Researcher: The site on this Mesorhizobium HNH endonuclease domain combines a charged helix with a partly hydrophobic strand, so a nanobody has to suit both.

Target: MPDTEGKMSPEEQKKAIDWLNRKAPNMVCPACKHSSFAIVEHILTPQIHYGGSIIMGGPNYPQFMVVCNNCSHMLTFSAIASGVIPKDPSDGK

Starting nanobody: QVQLVESGGGLVQAGGSLRLSCAASGFTISDSYSAWYRQAPGKEREWVAAIYDDDGDTRYADSVKGRFTISRDNAKNTVYLQMNSLKPEDTAVYYCNVWVLSEDGYLHNYWGQGTQVTVSA

Here is the predicted structure of the unmutated complex.
């Protein structure tokens, strides 16, 4: 699990790098076509739109983010589906 | 300044062995996630092997499992790729690649310039 600041642990960082090595060994930026990237150390979670309200404790979709070093285009990948973090036991209803 | 310098490539007969080295400077190799990639003429670059931080966890592409071994020597700040039972299809330029966490909150990716491995039939 990420720490209290939302940073990936060393093990989560390994899983993100391993996943990219296996799934995207020739990744190019879709905007500028350069192939140099950095990974943001935090896990990001977009807020679900509840008709103008913010509700805590509901479903979430954690993501890890990869940034193009040339043009700053941001790519996100599911942190759960990629296996970087474990599925939340409370993600049911 | 981060630098990666590969060495140890060359010409070898099929069935032979080579050990590639990637000497790192500007960061501590044990704090990084290191990998080897290769690119044959006319082909896309492919991942070969990785070694992850101090726990020594390693991963290999299916095409090299059982023949190649990634390791590191923290005292020499160097990552190695031991390549045994070499085949002509292993002919490629081999690249060292690392991911290093920096104080700016990013894992940065660095590449070496590559070393040629040629395996003759």
């Amino acid at each position: 699990m990420p720490d209290t600041e939302g940073k990936m642990s060393p093990e989560e960082q390994k899983k993100a790098i391993d996943w990219l090595n296996r799934k995207a060994p020739n990744m190019v930026c879709p905007a500028c076509k350069h192939s140099s990237f950095a990974i943001v150390e935090h896990i990001l979670t977009p807020q679900i739109h509840y008709g103008g309200s913010i509700i805590m404790g509901g479903p979430n979709y954690p993501q890890f983010m990869v940034v193009c070093n040339n043009c700053s285009h941001m790519l996100t990948f599911s942190a759960i589906a990629s296996g970087v973090i474990p599925k939340d036991p409370s993600d049911g209803k | 300044q981060v630098q990666l310098v590969e060495s140890g490539g060359g010409l070898v007969q099929a069935g032979g062995s080579l050990r590639l080295s990637c000497a790192a400077s500007g960061f501590t190799i044990s704090d990084s996630y290191s990998a080897w990639y290769r690119q044959a003429p006319g082909k896309e670059r492919e991942w070969v092997a990785a070694i992850y931080d101090d726990d020594g966890d390693t991963r290999y592409a299916d095409s090299v499992k059982g023949r190649f071994t990634i390791s590191r020597d923290n005292a020499k700040n160097t990552v190695y790729l031991q390549m045994n039972s070499l085949k002509p299809e292993d002919t490629a330029v081999y690249y060292c690649n690392v991911w290093v966490l920096s104080e700016d909150g990013y894992l940065h990716n660095y590449w070496g310039q590559g070393t040629q491995v040629t395996v003759s039939a």

Modeller: Structures and outcomes here are computed, not measured, so every statement about binding is a prediction. Numbering runs sequentially along each chain, without an antibody scheme.

Researcher: What happens in the binder's CDR3 with Trp99 to Ile, Tyr106 to Arg and His108 to Glu together?

Modeller: The mutant ranks far worse and has no reliable pose. Originally, Trp99 lies against target Ile17, Phe37, Ala38 and Ile39, Tyr106 covers Ala38, Val40 and Val67, and His108 grazes Ala38. Lost hydrophobic packing is plausible, but no single change can be blamed.

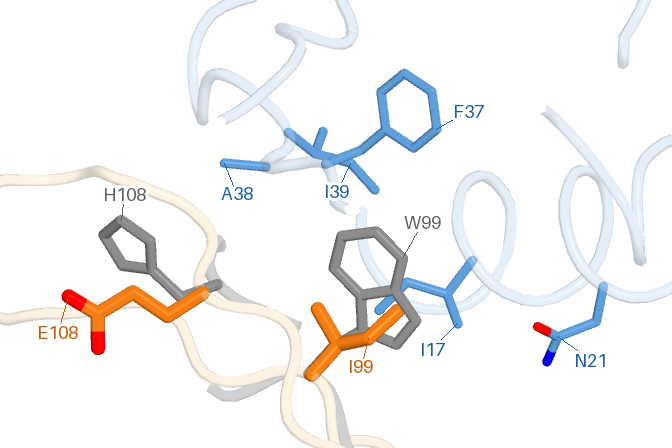
Trp99 to Ile and His108 to Glu, laid onto the earlier pose near target Ile17, Phe37 and Ile39, with old side chains gray, new ones orange and the target blue. Only one of the repeated predictions is pictured each time, with dashes for its possible hydrogen bonds; the text follows the consensus of the predictions, so the two can differ.

Researcher: And Tyr33 to Asp, in CDR1?

Modeller: Predicted affinity is far higher, and this becomes the working design. Tyr33 hydrogen-bonds to target Gln13 and the Pro10 backbone and rests against Lys14 and Ile17. Asp keeps only Ile17, but binder Asp54 gains a salt bridge to Lys14. The smaller residue may let the neighboring loop settle differently.

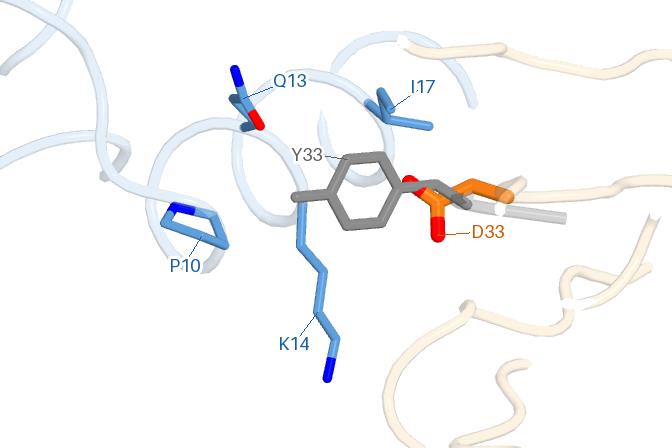
Tyr33 to Asp beside target Pro10, Gln13, Lys14 and Ile17.

Researcher: What about Ala35 to Leu in CDR1, with Asp54 to Tyr and Asp57 to Gly in CDR2?

Modeller: The mutant underperforms badly in silico, with no dependable pose. Both aspartates pair with target Lys14 in the working design, while Ala35 only brushes Asn21. Losing those salt bridges or crowding position 35 could be responsible.

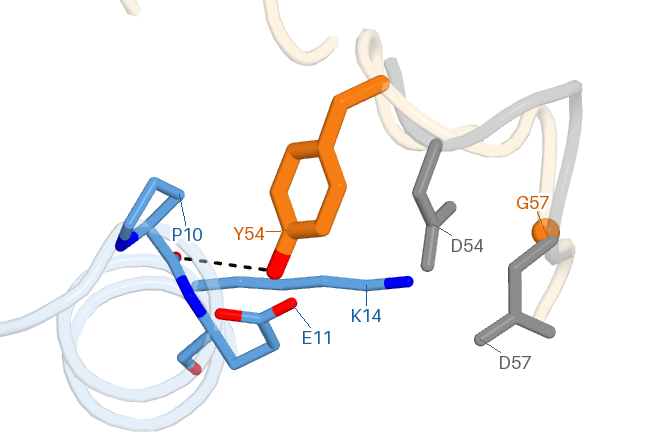
Asp54 to Tyr and Asp57 to Gly near target Pro10, Glu11 and Lys14.

Researcher: How does Trp99 to Val fare?

Modeller: It is far less likely to bind, by the model. The indole spans target Ile17, Leu20, Phe37, Ala38 and Ile39, whereas Val reaches only Ile17. The pose shifts, and binder Tyr37 loses its hydrogen bond to Asn21. A large ring seems necessary to bridge helix and strand.

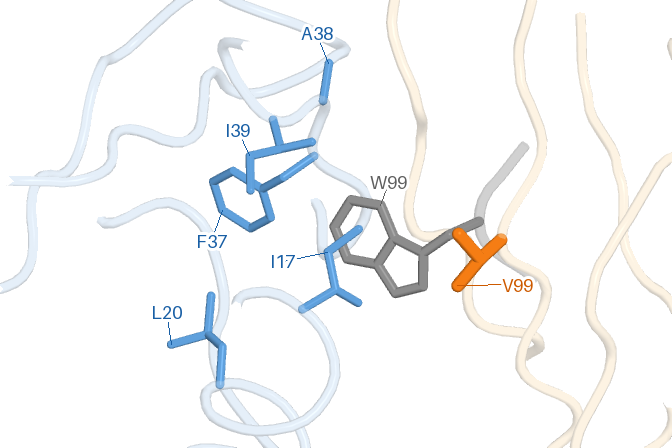
Trp99 to Val among target Ile17, Leu20, Phe37, Ala38 and Ile39.

Researcher: And Leu107 to Phe, in CDR3?

Modeller: That ranks worse. Phe keeps Leu's contacts with target Gln13, Ile17 and Ile39, including the backbone hydrogen bond to Ile39, and adds Pro10 and Lys14. However, binder Tyr37 lets go of target Asn21, so the extra bulk may disturb the fit elsewhere.

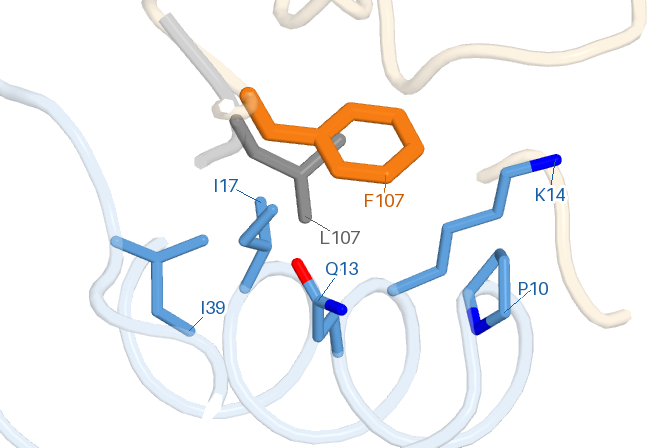
Leu107 to Phe near target Pro10, Gln13, Lys14, Ile17 and Ile39.

Researcher: What does His108 to Glu do alone?

Modeller: Predicted affinity is lower. Either side chain lies against target Ala38, though binder Tyr106 loses contact with Glu41. A carboxylate may be poorly suited to sitting on alanine's nonpolar methyl group.

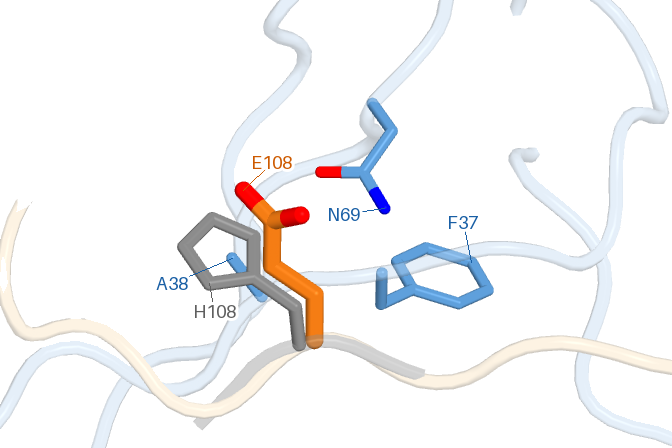
His108 to Glu near target Phe37, Ala38 and Asn69.

Researcher: Asn109 to Gln, also in CDR3?

Modeller: This mutant ranks better and is carried forward. Gln retains the main-chain hydrogen bonds to target Ser36 and Phe37 and the packing against Phe37. Its amide also bonds to the Phe37 backbone, probably thanks to the reach of an extra methylene.

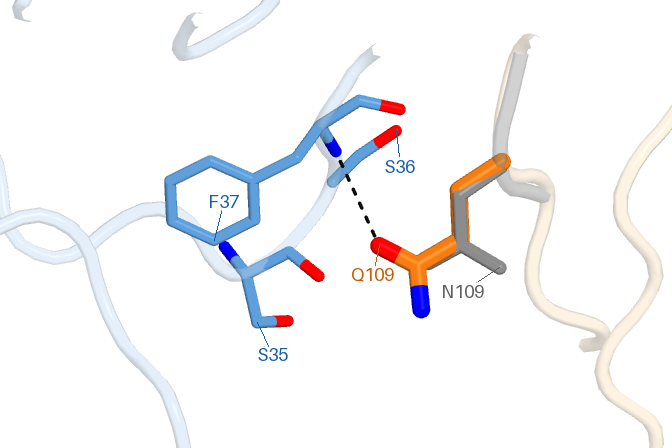
Asn109 to Gln beside target Ser35, Ser36 and Phe37.

Researcher: How about Tyr106 to Arg by itself?

Modeller: It ranks about the same, so Tyr stays. Tyr touches target Ala38, Val40 and Glu41. Arg keeps Val40 and forms a salt bridge with Glu41, apparently an even trade of packing for charge pairing.

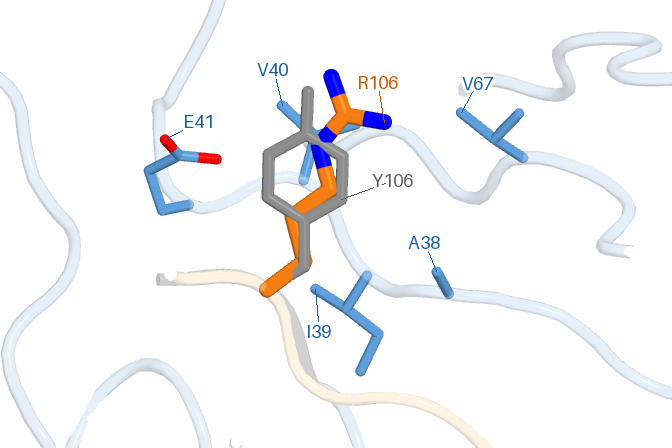
Tyr106 to Arg near target Ala38, Val40 and Glu41.

Researcher: And Leu101 to Lys, in the same loop?

Modeller: Predicted affinity is essentially unchanged, and Leu remains. Leu only grazes target Gln13, and Lys skims Gln13 and Glu41 without forming a salt bridge. The position looks peripheral.

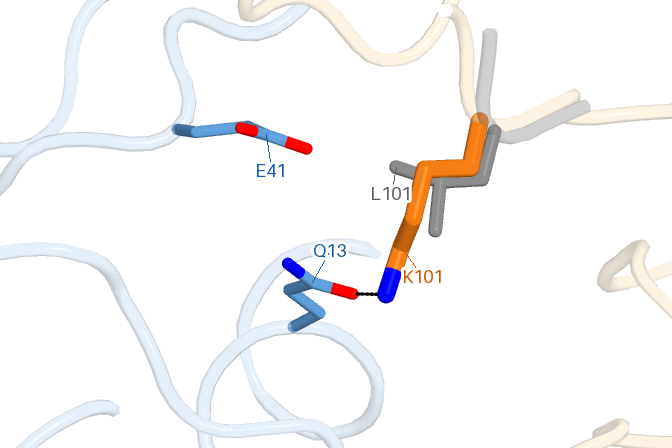
Leu101 to Lys near target Gln13 and Glu41.

Researcher: What follows from Gln109 to Tyr?

Modeller: The mutant ranks far worse, and the model cannot place it with confidence. Gln lies close along target Ser36 and Phe37. A bulky ring may not fit there without disrupting the backbone pairing.

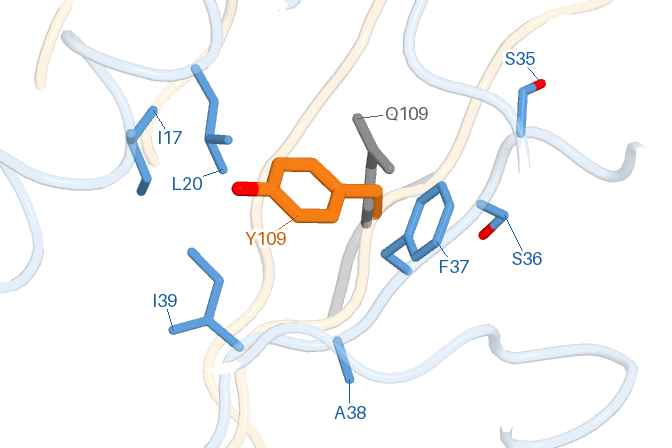
Gln109 to Tyr, laid onto the earlier pose near target Ser35, Ser36 and Phe37.

Researcher: What if Asp54 goes to Arg?

Modeller: It performs comparably in silico and is not kept. Asp attracts target Lys14 but also sits near the like-charged Glu11. Arg gives up both interactions and hydrogen-bonds to Gln13, so the effects may cancel.

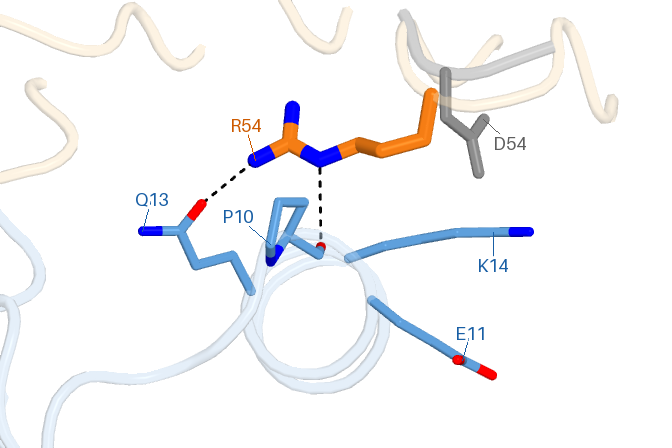
Asp54 to Arg near target Glu11, Gln13 and Lys14.

Researcher: Suppose Leu101 to Lys, Tyr106 to Arg and His108 to Tyr come together?

Modeller: The mutant outperforms the working design in silico, and all three changes are kept. Position 101 still grazes target Gln13, Arg106 covers Ala38 and Val40 but loses Tyr's contact with Glu41, and Tyr108 rests on Ala38 as His does. These contacts don't explain the gain. The first two changes are neutral singly, but Tyr108 is untested alone, so credit belongs to the combination.

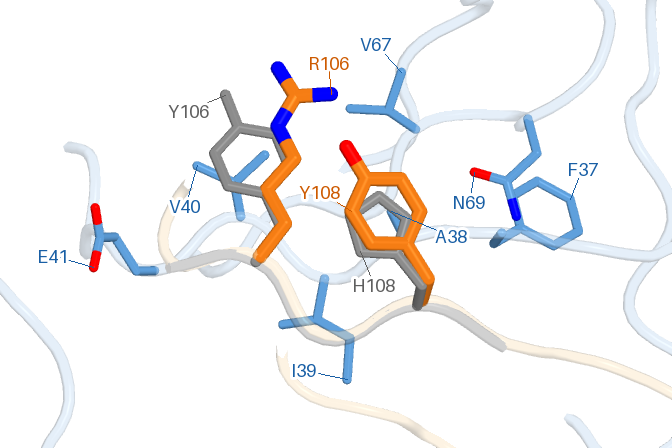
Tyr106 to Arg and His108 to Tyr near target Ala38, Val40 and Glu41.

Researcher: And Tyr52 to Trp, in CDR2?

Modeller: The ranking holds about level, so Tyr stays. Tyr lies along target Lys14, Ile17 and Asp18 and hydrogen-bonds to Asp18. Trp touches just Lys14 and Asp18, without that bond, suggesting that an aromatic face is enough here.

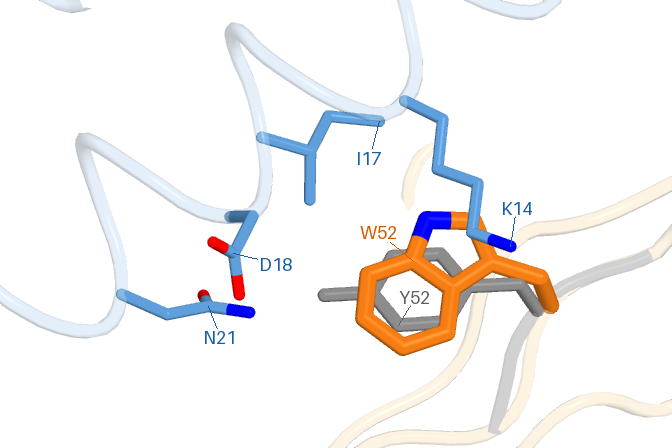
Tyr52 to Trp beside target Lys14, Ile17 and Asp18.

Researcher: How does Gln109 to His compare?

Modeller: It is less likely to bind, by the model. His preserves the main-chain bonds to target Ser36 and Phe37 and still touches Phe37, but lacks Gln's side-chain bond to that backbone. Asn lacks it too, which supports the idea that this bond matters.

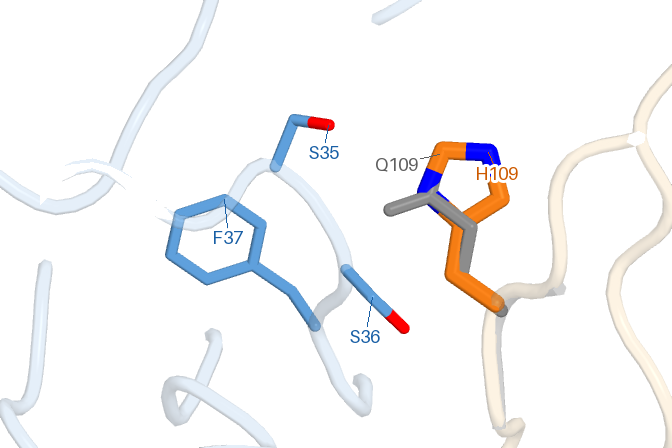
Gln109 to His beside target Ser35, Ser36 and Phe37.

Researcher: What about Leu107 to Thr?

Modeller: Predicted affinity stays about level, and Leu is retained. Thr loses side-chain packing against target Ile39 but keeps the backbone bond to it and adds a hydrogen bond to Gln13. The polar contact may offset the lost packing.

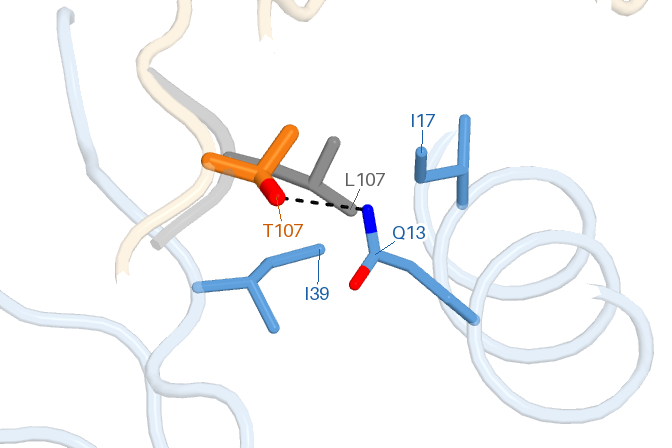
Leu107 to Thr near target Gln13, Ile17 and Ile39.

Researcher: And Tyr108 to Asp?

Modeller: That mutant underperforms in silico. Tyr rests on target Ala38, whereas Asp makes only glancing contact with Phe37, Ala38 and Asn69, and binder Arg106 comes off Val40. As with Glu, an acid seems ill-suited here.

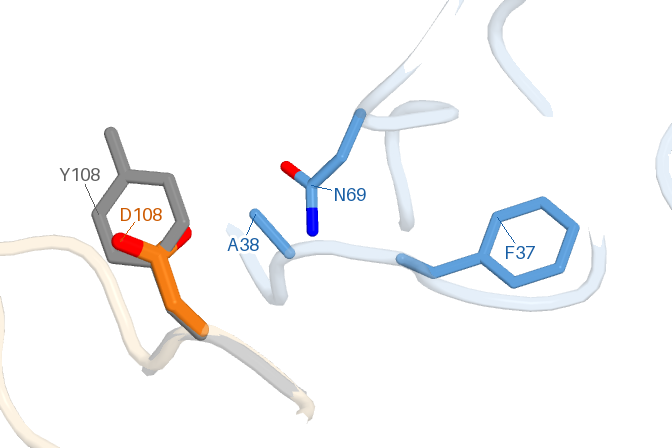
Tyr108 to Asp near target Phe37, Ala38 and Asn69.

Researcher: What does Arg106 to His give?

Modeller: It ranks much the same, and Arg stays. His keeps Arg's contact with target Val40, drops Ala38 and hydrogen-bonds to the Glu41 backbone. The position appears tolerant among side chains that reach Val40.

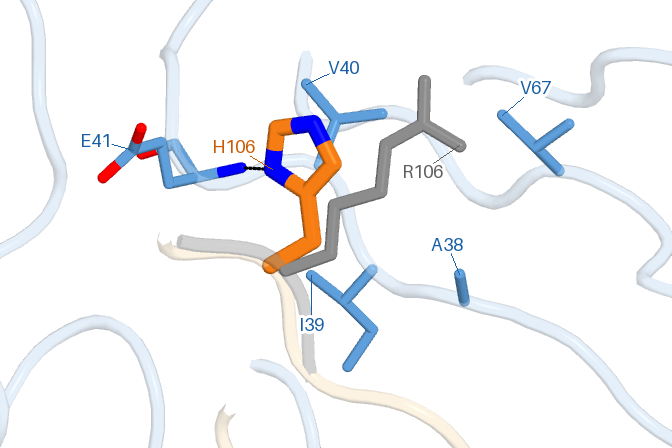
Arg106 to His near target Ala38, Val40 and Glu41.

Researcher: And Asp33 to Tyr, with Glu103 to Asp and Arg106 to Tyr in CDR3?

Modeller: The mutant is about as likely to bind, by the model, and is not adopted. Tyr33 regains target Gln13 and Lys14, while binder Asp54 loses its salt bridge to Lys14. Position 103 has no lasting target contact either way, and Tyr106 covers Ala38 and Val40 as Arg does. Asp33's earlier advantage may therefore depend on the surrounding sequence.

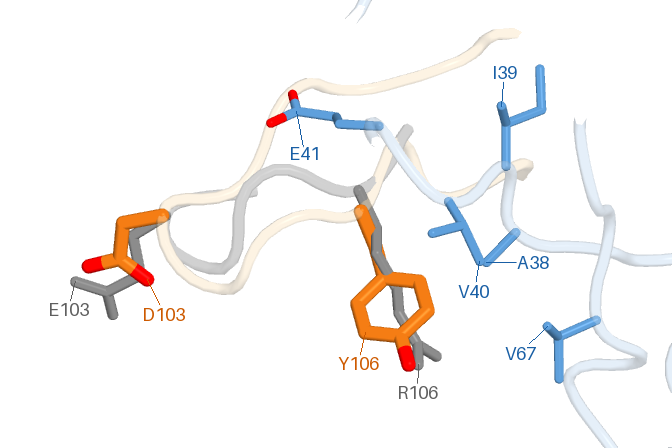
Arg106 to Tyr and Glu103 to Asp, with target Ala38, Val40 and Glu41.

Researcher: Which design comes out best overall?

Modeller: The one carrying Tyr33 to Asp, Leu101 to Lys, Tyr106 to Arg, His108 to Tyr and Asn109 to Gln. It ranks far better than the start, and its interface is predicted with confidence.

Best design: QVQLVESGGGLVQAGGSLRLSCAASGFTISDSDSAWYRQAPGKEREWVAAIYDDDGDTRYADSVKGRFTISRDNAKNTVYLQMNSLKPEDTAVYYCNVWVKSEDGRLYQYWGQGTQVTVSA

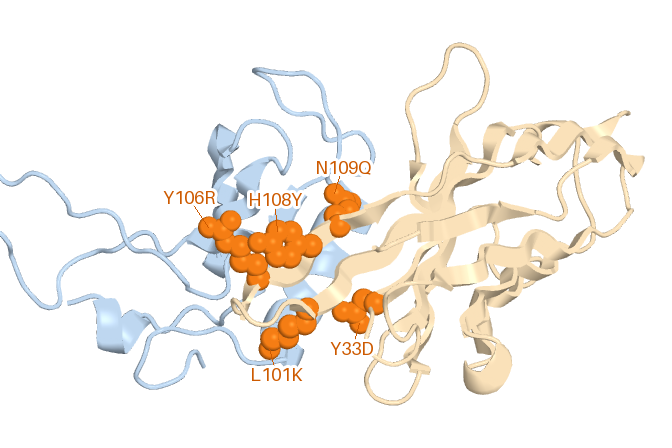
The whole final complex, with the target pale blue, the binder pale orange and side chains that differ from the start as orange spheres.

Researcher: So what does this target want from a binder?

Modeller: The predictions favor a large aromatic at binder position 99, where Trp bridges target Ile17 and Leu20 to the Phe37–Ile39 strand. They favor backbone pairing with that strand through positions 107 and 109, with Leu or Thr at 107 and Gln at 109. Position 108 suits a ring against target Ala38, while 106 accepts Tyr, Arg or His over Val40.

Along the helix, the favored design has Asp33 by target Ile17, an aromatic at 52, and Asp54 and Asp57 pairing with Lys14, although Asp54 is replaceable. Binder framework residues Tyr37, Glu44, Arg45 and Trp47 hold the target's Asn21–Met27 stretch, but their importance is untested. The changes to avoid, by the model, are shrinking Trp99, Phe at 107, an acid at 108 and a ring at 109.